# Shaping a minibinder for QueH

The target is the epoxyqueuosine reductase QueH from Thermotoga, and the binder is a 64-residue minibinder.

Target sequence: MLIHVCCAPDLLTTLFHVKDAEFFFYNPNIQPPLEYRKREDAVRIVASYFSLKVIFGEYSVDEVKRWYSIVRDYRDLGEGSERCRRCISFLLERTAQEALKRGYNFFSTTLLASPKKDLSMIEEIGRVLEKKYGVVFYFKNFRKKGAYQEGVRLSRELGIYRQNYCGCVFSLLERKRRKPHVEASRENNSL

Starting design: QRSPAAFSRAARRAIRRLVREWDRRYPGGRDFPQNREFLRLILQIALDEGVSPRDLRELFRHFF

The two are predicted to dock like this:
């Protein structure tokens, strides 16, 4: 089974449910490049600690442009919108293609460990890609049976970098506005 | 408010200023993940999505 990796904390949570998998760190949705490196370095620490096999996918200007071309036409406001559906579809399609190329029968994602993701939406995406590529989408709530709490504990013990936004420039800008929300919402009143 | 041309000029000046500041910090080359091409791309995406030229400084801070 090939498992897409979004970040180290969700990988740690996922490991309580899946042990004999290969992992695929592919995230052109993460900006800026320094944030991508912080998340990549954290995944390398986890991979070393647990002796995981991890494929590190392309992160380049061209790959970020491909991602942007997919999400730019979906002018939704905020996280969890059609923009995010397109983003996840982009990541999982590449994962399904890589799984097929390597002869895997199954693919999945550590996004199923995230408390902030819509699992029904991810399942829908996975089933479409399963039909398209002939690779089974392994759907499971990876947070169950205390896995989330143990993932948080291990993340702290290992000193793992914890992200504070989804990863894209849109979520980064939305996080900035959220912190001064009162001031941002009063901008119309101050003019 | 500002005309589209005035906004575009302000945006171009803001990008140029930040790129010059980047070049001062990393003379002689580019390293992934601190690639100059990524800087220009992300700043341009932010502008295309309605971030003001003034607010580009905040985004730029995340490149360091």
């Amino acid at each position: 089974m090939l498992i897409h990796v979004c970040c180290a904390p969700d990988l740690l949570t996922t490991l309580f449910h899946v042990k004999d998998a290969e992992f695929f760190f592919y995230n052109p949705n993460i900006q800026p490049p320094l944030e991508y490196r912080k998340r990549e370095d954290a995944v390398r620490i986890v991979a070393s600690y647990f002796s995981l096999k991890v494929i590190f996918g392309e992160y380049s200007v061209d790959e970020v442009k491909r991602w942007y071309s997919i999400v730019r036409d979906y002018r939704d406001l905020g996280e969890g919108s059609e923009r995010c559906r397109r983003c996840i579809s982009f990541l999982l399609e590449r994962t399904a293609q890589e799984a097929l190329k390597r002869g895997y029968n199954f693919f999945s994602t550590t996004l199923l460990a995230s408390p902030k993701k819509d699992l029904s939406m991810i399942e829908e995406i996975g089933r479409v890609l399963e039909k398209k590529y002939g690779v089974v989408f392994y759907f499971k709530n990876f947070r169950k049976k205390g896995a989330y709490q143990e993932g948080v504990r291990l993340s702290r013990e290992l000193g793992i970098y914890r992200q504070n936004y989804c990863g894209c420039v849109f979520s980064l800008l939305e996080r900035k506005r959220r912190k001064p929300h009162v001031e941002a919402s009063r901008e119309n009143n101050s003019l | 408010q500002r005309s589209p041309a005035a906004f575009s000029r302000a945006a171009r000046r803001a990008i140029r200023r930040l790129v010059r500041e980047w070049d001062r910090r990393y003379p002689g080359g580019r390293d992934f993940p601190q690639n100059r091409e990524f800087l220009r791309l992300i700043l341009q995406i932010a502008l295309d999505e309605g971030v003001s030229p003034r607010d580009l400084r905040e985004l730029f801070r995340h490149f360091f």

The design sits with its second and third helices against QueH. On helix 2, binder F38 rests among target P33, Y59, S60, V61 and V64, while binder I45 meets target Y68, V169 and F170. Helix 3 reaches target P32, L172 and K176.

All structures and binding outcomes here are computed, with no experiment behind them. Each variant is compared with its parent, the best design so far. Mutations always refer to the binder.

## The helical face

Q: Is predicted binding lower or higher after P33K and L41D?

A: Lower. Binder L41 lies against target V64 and K65, while binder P33 has no steady contact. The variant cannot be placed reliably. Aspartate may suit a partly hydrophobic patch poorly, but removing proline could also loosen the binder's loop.

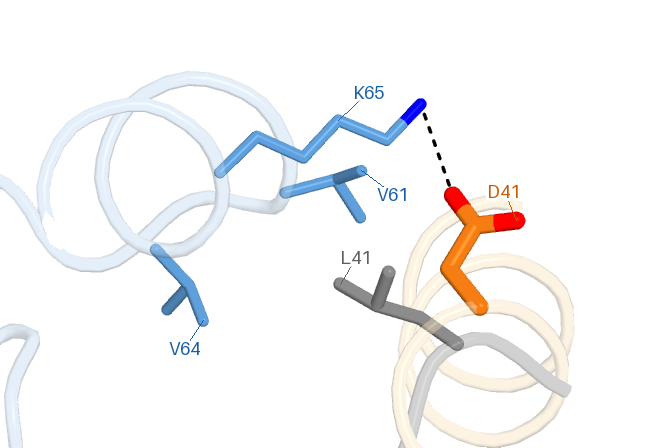
L41D near target V61, V64 and K65, with the old side chain gray, the new one orange and target residues blue. Here and below, any dashes link polar atoms that lie close in one sampled model; the discussion ignores those that don't recur across predictions.

Q: True or false: A5E with H62L changes predicted binding very little.

A: False; it deteriorates. In the parent, H62 on helix 3 touches target L172, and A5 on helix 1 makes no lasting contact. The variant's position is uncertain, so its contacts cannot explain the loss.

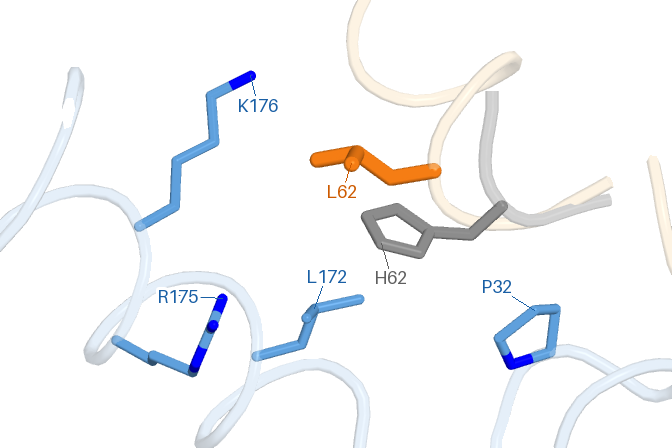
H62L with target P32, L172, R175 and K176.

Q: Do I45K and E49A reduce the binder's predicted hold?

A: Yes, the hold is reduced, and no dependable binding mode emerges. Binder I45 sits among target Y68, V169 and F170, and binder E49 touches that same F170. Burying lysine's charge among these rings and hydrocarbon groups is a plausible cost, though neither mutation is tested alone.

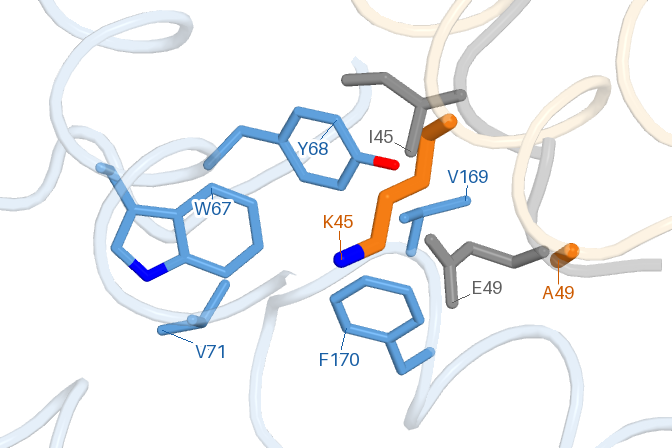
I45K and E49A, laid onto the parent's pose, with target W67, Y68, V71, V169 and F170.

Q: Do V19M and I45M weaken or strengthen the modelled grip?

A: They strengthen it, and this variant becomes the parent. M45 keeps isoleucine's contacts with target Y68, V169 and F170, while position 19 stays off the interface. Binder D48 now hydrogen-bonds to target Y68 and leans on target R75, bonding to it through its own backbone. Flexible, uncharged methionine may let the helix settle better, although M19 could contribute indirectly.

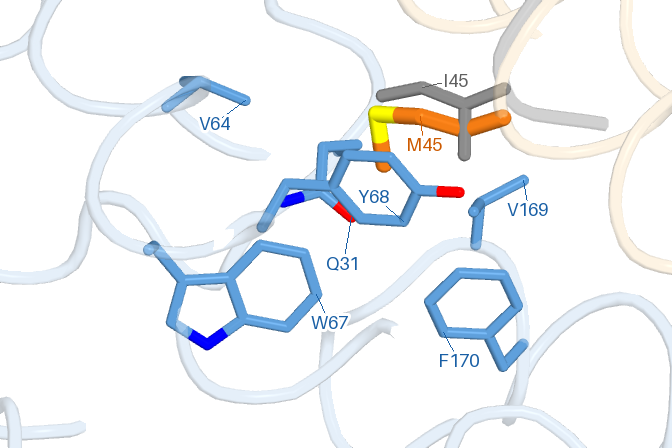
I45M with target Q31, V64, W67, Y68, V169 and F170.

## Helix 3 and the interface around it

Q: Say we engineer in D55E and H62L. Predicted gain, loss or no real change?

A: Gain, and both are carried forward. D55 only grazes target L173, whereas the longer E55 rests against it and forms a salt bridge with target R177. L62 keeps histidine's contact with target P32 but leaves L172.

Binder Q34 also picks up target P33 and L34, hydrogen-bonding to the latter's backbone, while binder I42 loses target P32 and binder E58 loses its salt bridge to target K176. H62L fared worse alongside A5E, so its value may depend on context. Glutamate's extra reach is an appealing but unproven explanation.

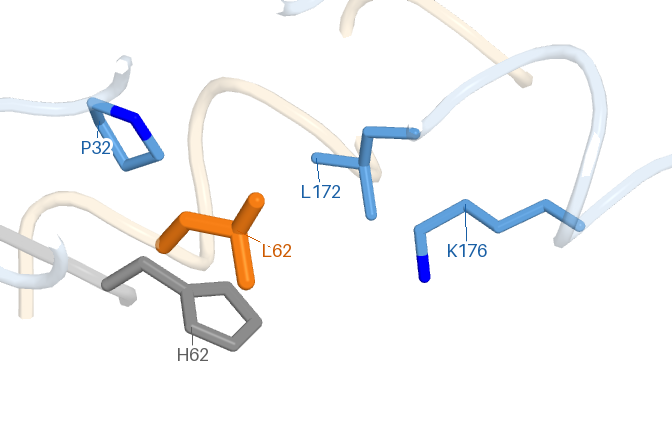
H62L with target P32, L172 and K176.

Q: Is computed binding lower or higher after D48W and F63Y?

A: Much lower, with no trustworthy placement on the target. Tryptophan is bulky and cannot reproduce the hydrogen bond that D48's carboxylate accepts from target Y68. Tyrosine adds a polar hydroxyl where F63 lies against target P32 and P33. Either could be responsible.

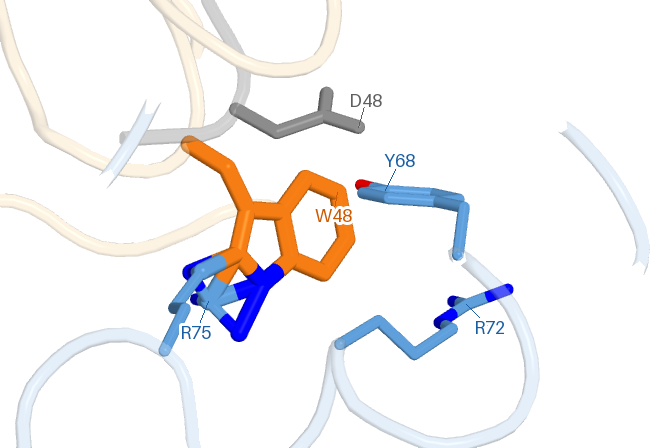
D48W with target Y68, R72 and R75.

Q: True or false: P4F with F38H leaves predicted binding about the same.

A: False; it deteriorates sharply, and the variant finds no convincing position. Binder P4 has no steady contact, but F38 fills the patch formed by target P33, Y59, S60, V61 and V64. Histidine's smaller, more polar ring probably serves this patch less well, though P4F may add to the loss.

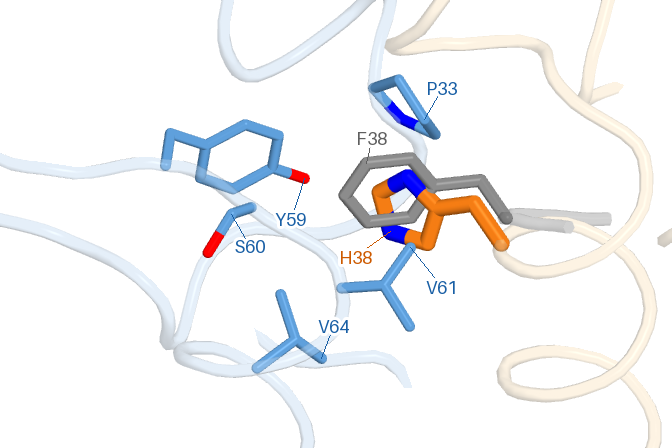
F38H with target P33, Y59, S60, V61 and V64.

Q: Do R2W, E37Y and L41M reduce the modelled hold?

A: Yes, greatly. In the parent, R2 is off the interface, E37 touches target V61, and L41 covers target V61, V64 and K65. The variant's pose is too uncertain to single out a cause. Making these positions more hydrophobic overall does not by itself produce a better fit.

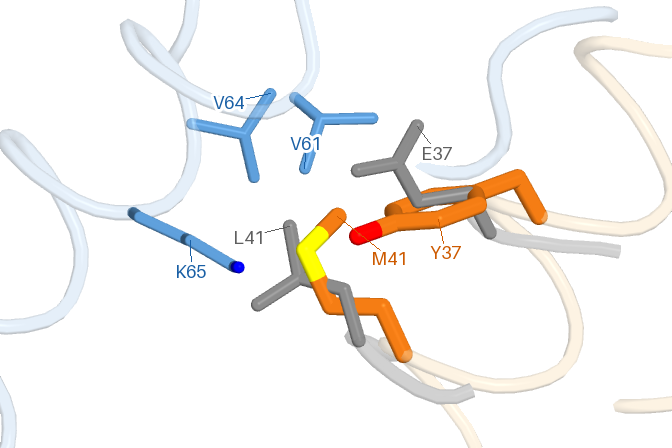
L41M and E37Y with target V61, V64 and K65.

Q: Do S52F and F63V weaken or strengthen the predicted grip?

A: They weaken it severely, leaving no reliable pose. Valine offers target P32 and P33 much less surface than F63, and aromatic rings often stack well on proline. However, S52 has no steady target contact and lies in the loop leading into helix 3, where phenylalanine could disturb the fold.

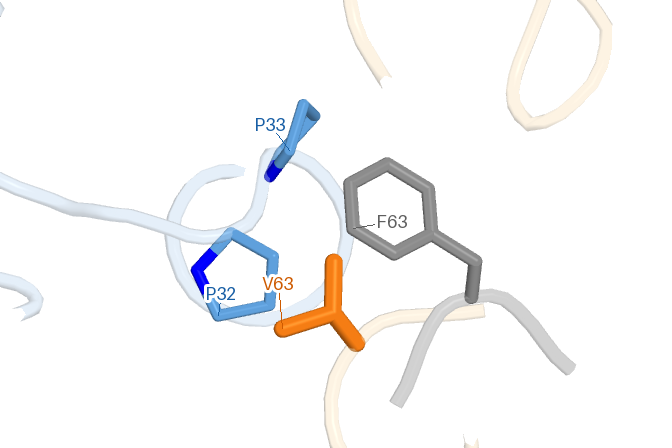
F63V, laid onto the parent's pose, with target P32 and P33.

Q: Say we introduce R2M and L62P. Gain, loss or no real change in predicted binding?

A: A large loss, with the binder's placement left unresolved. R2 makes no lasting contact, while L62 touches target P32. Proline lacks the backbone hydrogen a helix needs, so it may distort the end of helix 3 and displace the neighbouring F63.

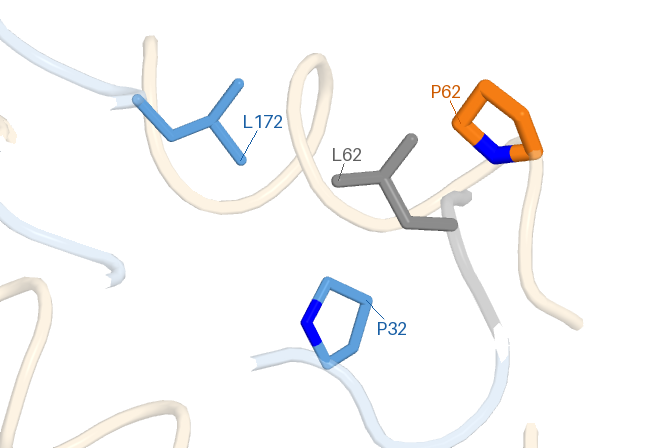
L62P, laid onto the parent's pose, with target P32 and L172.

## Helix 2 and its flanking loops

Q: Is predicted binding lower or higher after P33R and E37R?

A: Much lower. Binder P33 touches target P33 and R37, and the arginine replacing it holds neither. Binder R37 keeps target V61 and gains a salt bridge with target D62. Meanwhile, binder F32 loses target Y59, and binder Q34 loses target P33 and its hydrogen bond to the backbone of target L34. The new charge pair apparently cannot offset a loosened loop, which proline may have held in shape.

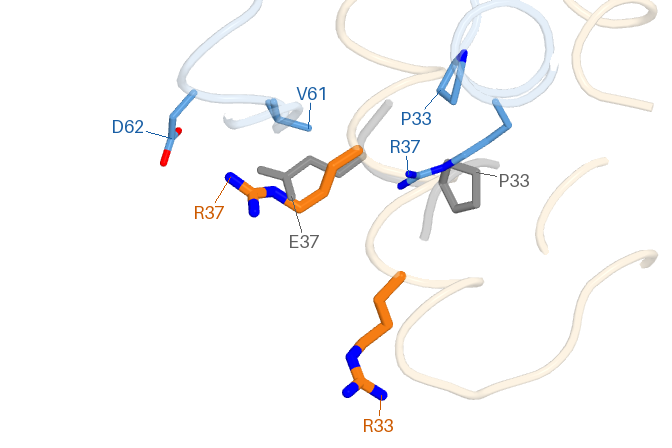
E37R and P33R with target P33, R37, V61 and D62.

Q: True or false: D48G with L62V hardly alters computed binding.

A: False; it deteriorates. G48 keeps the backbone hydrogen bond to target R75, but loses aspartate's bond to target Y68 and its packing against R75. V62 still touches target P32. Binder I42 gains target P32 and V169, while binder Q34 loses target P33 and L34. The missing carboxylate may matter, and both new residues also favor helices less than those they replace.

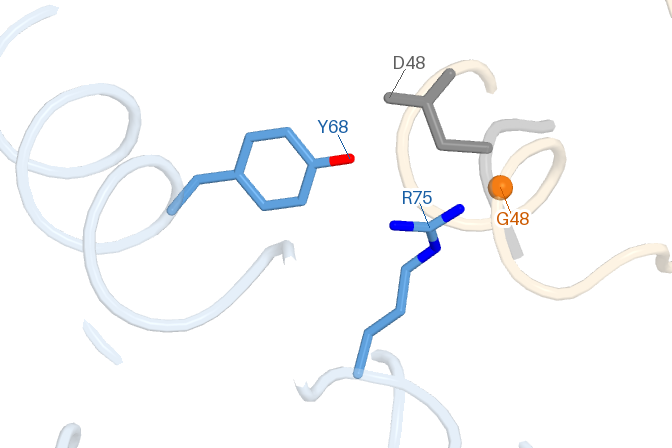
D48G with target Y68 and R75.

Q: Do A6S, F7L and E49A reduce the predicted hold?

A: No, the hold becomes firmer, and all three enter the parent. Positions 6 and 7 stay clear of the target. E49 touches target D76 and F170 and forms a salt bridge with target R177, whereas A49 keeps only F170.

The contacts do not readily explain the gain. Alanine favors helices and removes a negative charge near target D76, but the helix 1 mutations could also help. Its success here suggests that lysine was the greater problem in the earlier I45K and E49A pair, although the parents differ.

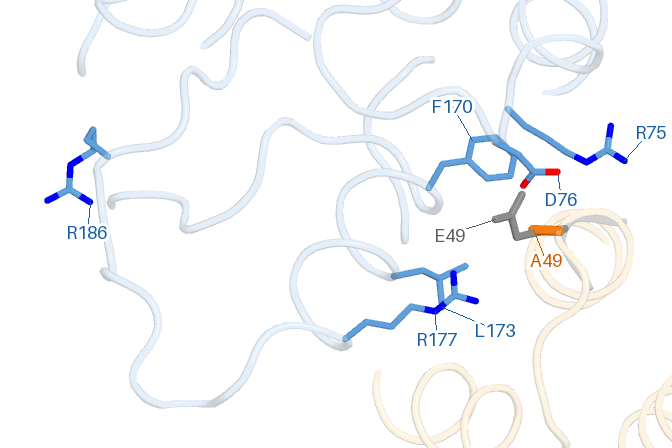
E49A with target R75, D76, F170, L173, R177 and R186.

Q: Do Q1M and F38H weaken or strengthen the computed grip?

A: They weaken it. Position 1 has no steady contact either way. H38 retains target P33, Y59, S60 and V61, even hydrogen-bonding to the backbone of V61, but loses V64. Nearby, binder F32, P33 and L41 lose target Y59, P33 and V61, respectively. Both variants carrying F38H fall behind, suggesting that this patch prefers broad hydrophobic coverage to an extra polar bond.

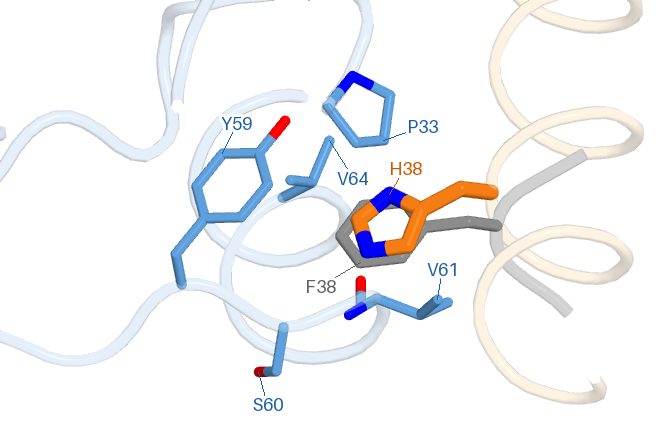
F38H with target P33, Y59, S60, V61 and V64.

Q: Say we make A10S and I42L. Predicted gain, loss or no real change?

A: A large loss. Position 10 remains off the interface, while position 42 trades target Q31 for V169. Binder P33 gains target L34, but binder Q34 loses its packing there, binder F38 loses target V64, and binder L41 loses target V61. Leucine's different branching may shift helix 2, though serine could also destabilize helix 1.

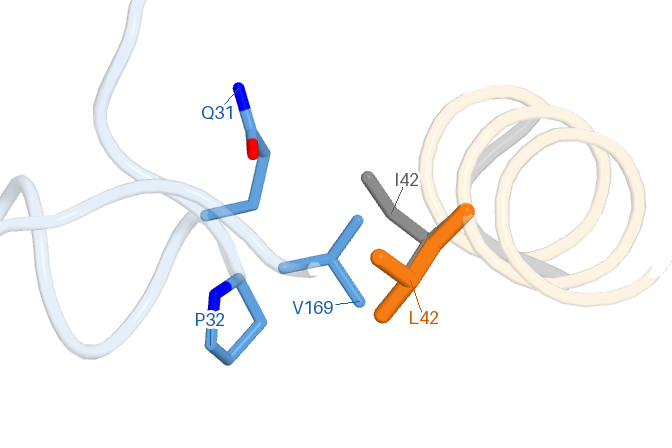
I42L with target Q31, P32 and V169.

## The whole interface

The best design carries A6S, F7L, V19M, I45M, E49A, D55E and H62L. It is predicted to bind far better than the start, with a confidently modelled interface.

Final design: QRSPASLSRAARRAIRRLMREWDRRYPGGRDFPQNREFLRLILQMALDAGVSPRELRELFRLFF

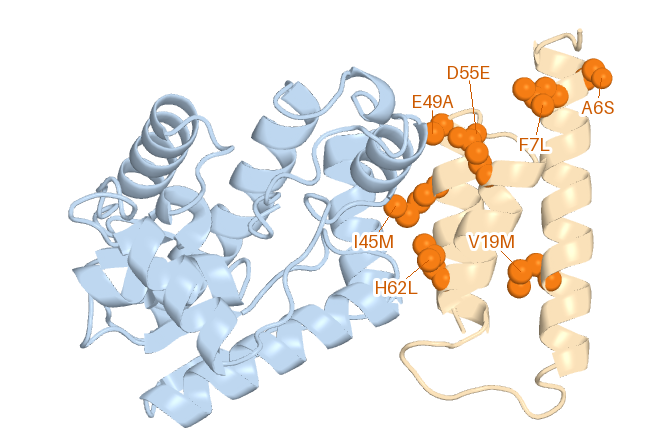
The final complex, with the target pale blue, the binder pale orange and side chains that differ from the start as orange spheres.

The predictions favor a hydrophobic stripe along binder helix 2: phenylalanine at 38 and leucine at 41 over target V61 and V64, isoleucine at 42 beside target Q31, and methionine at 45 against target W67, Y68, V169 and F170. Alanine suffices at 49. On helix 3, the favored design places L59 against target V169, L62 against target P32, and F63 across target P32 and P33.

Around this core, they favor aspartate at binder position 48 for target Y68 and R75, glutamate at 55 to reach target R177, and proline at 33 in the loop that presents Q34 to the backbone of target L34.

They disfavor charges at binder positions 41 and 45, histidine at 38, leucine at 42, proline at 62, and the replacements tried at 33, 48 and 63. Because mutations came in groups, these preferences are inferences. Throughout, a new salt bridge or hydrogen bond is no guarantee of better predicted binding when the surrounding fit suffers.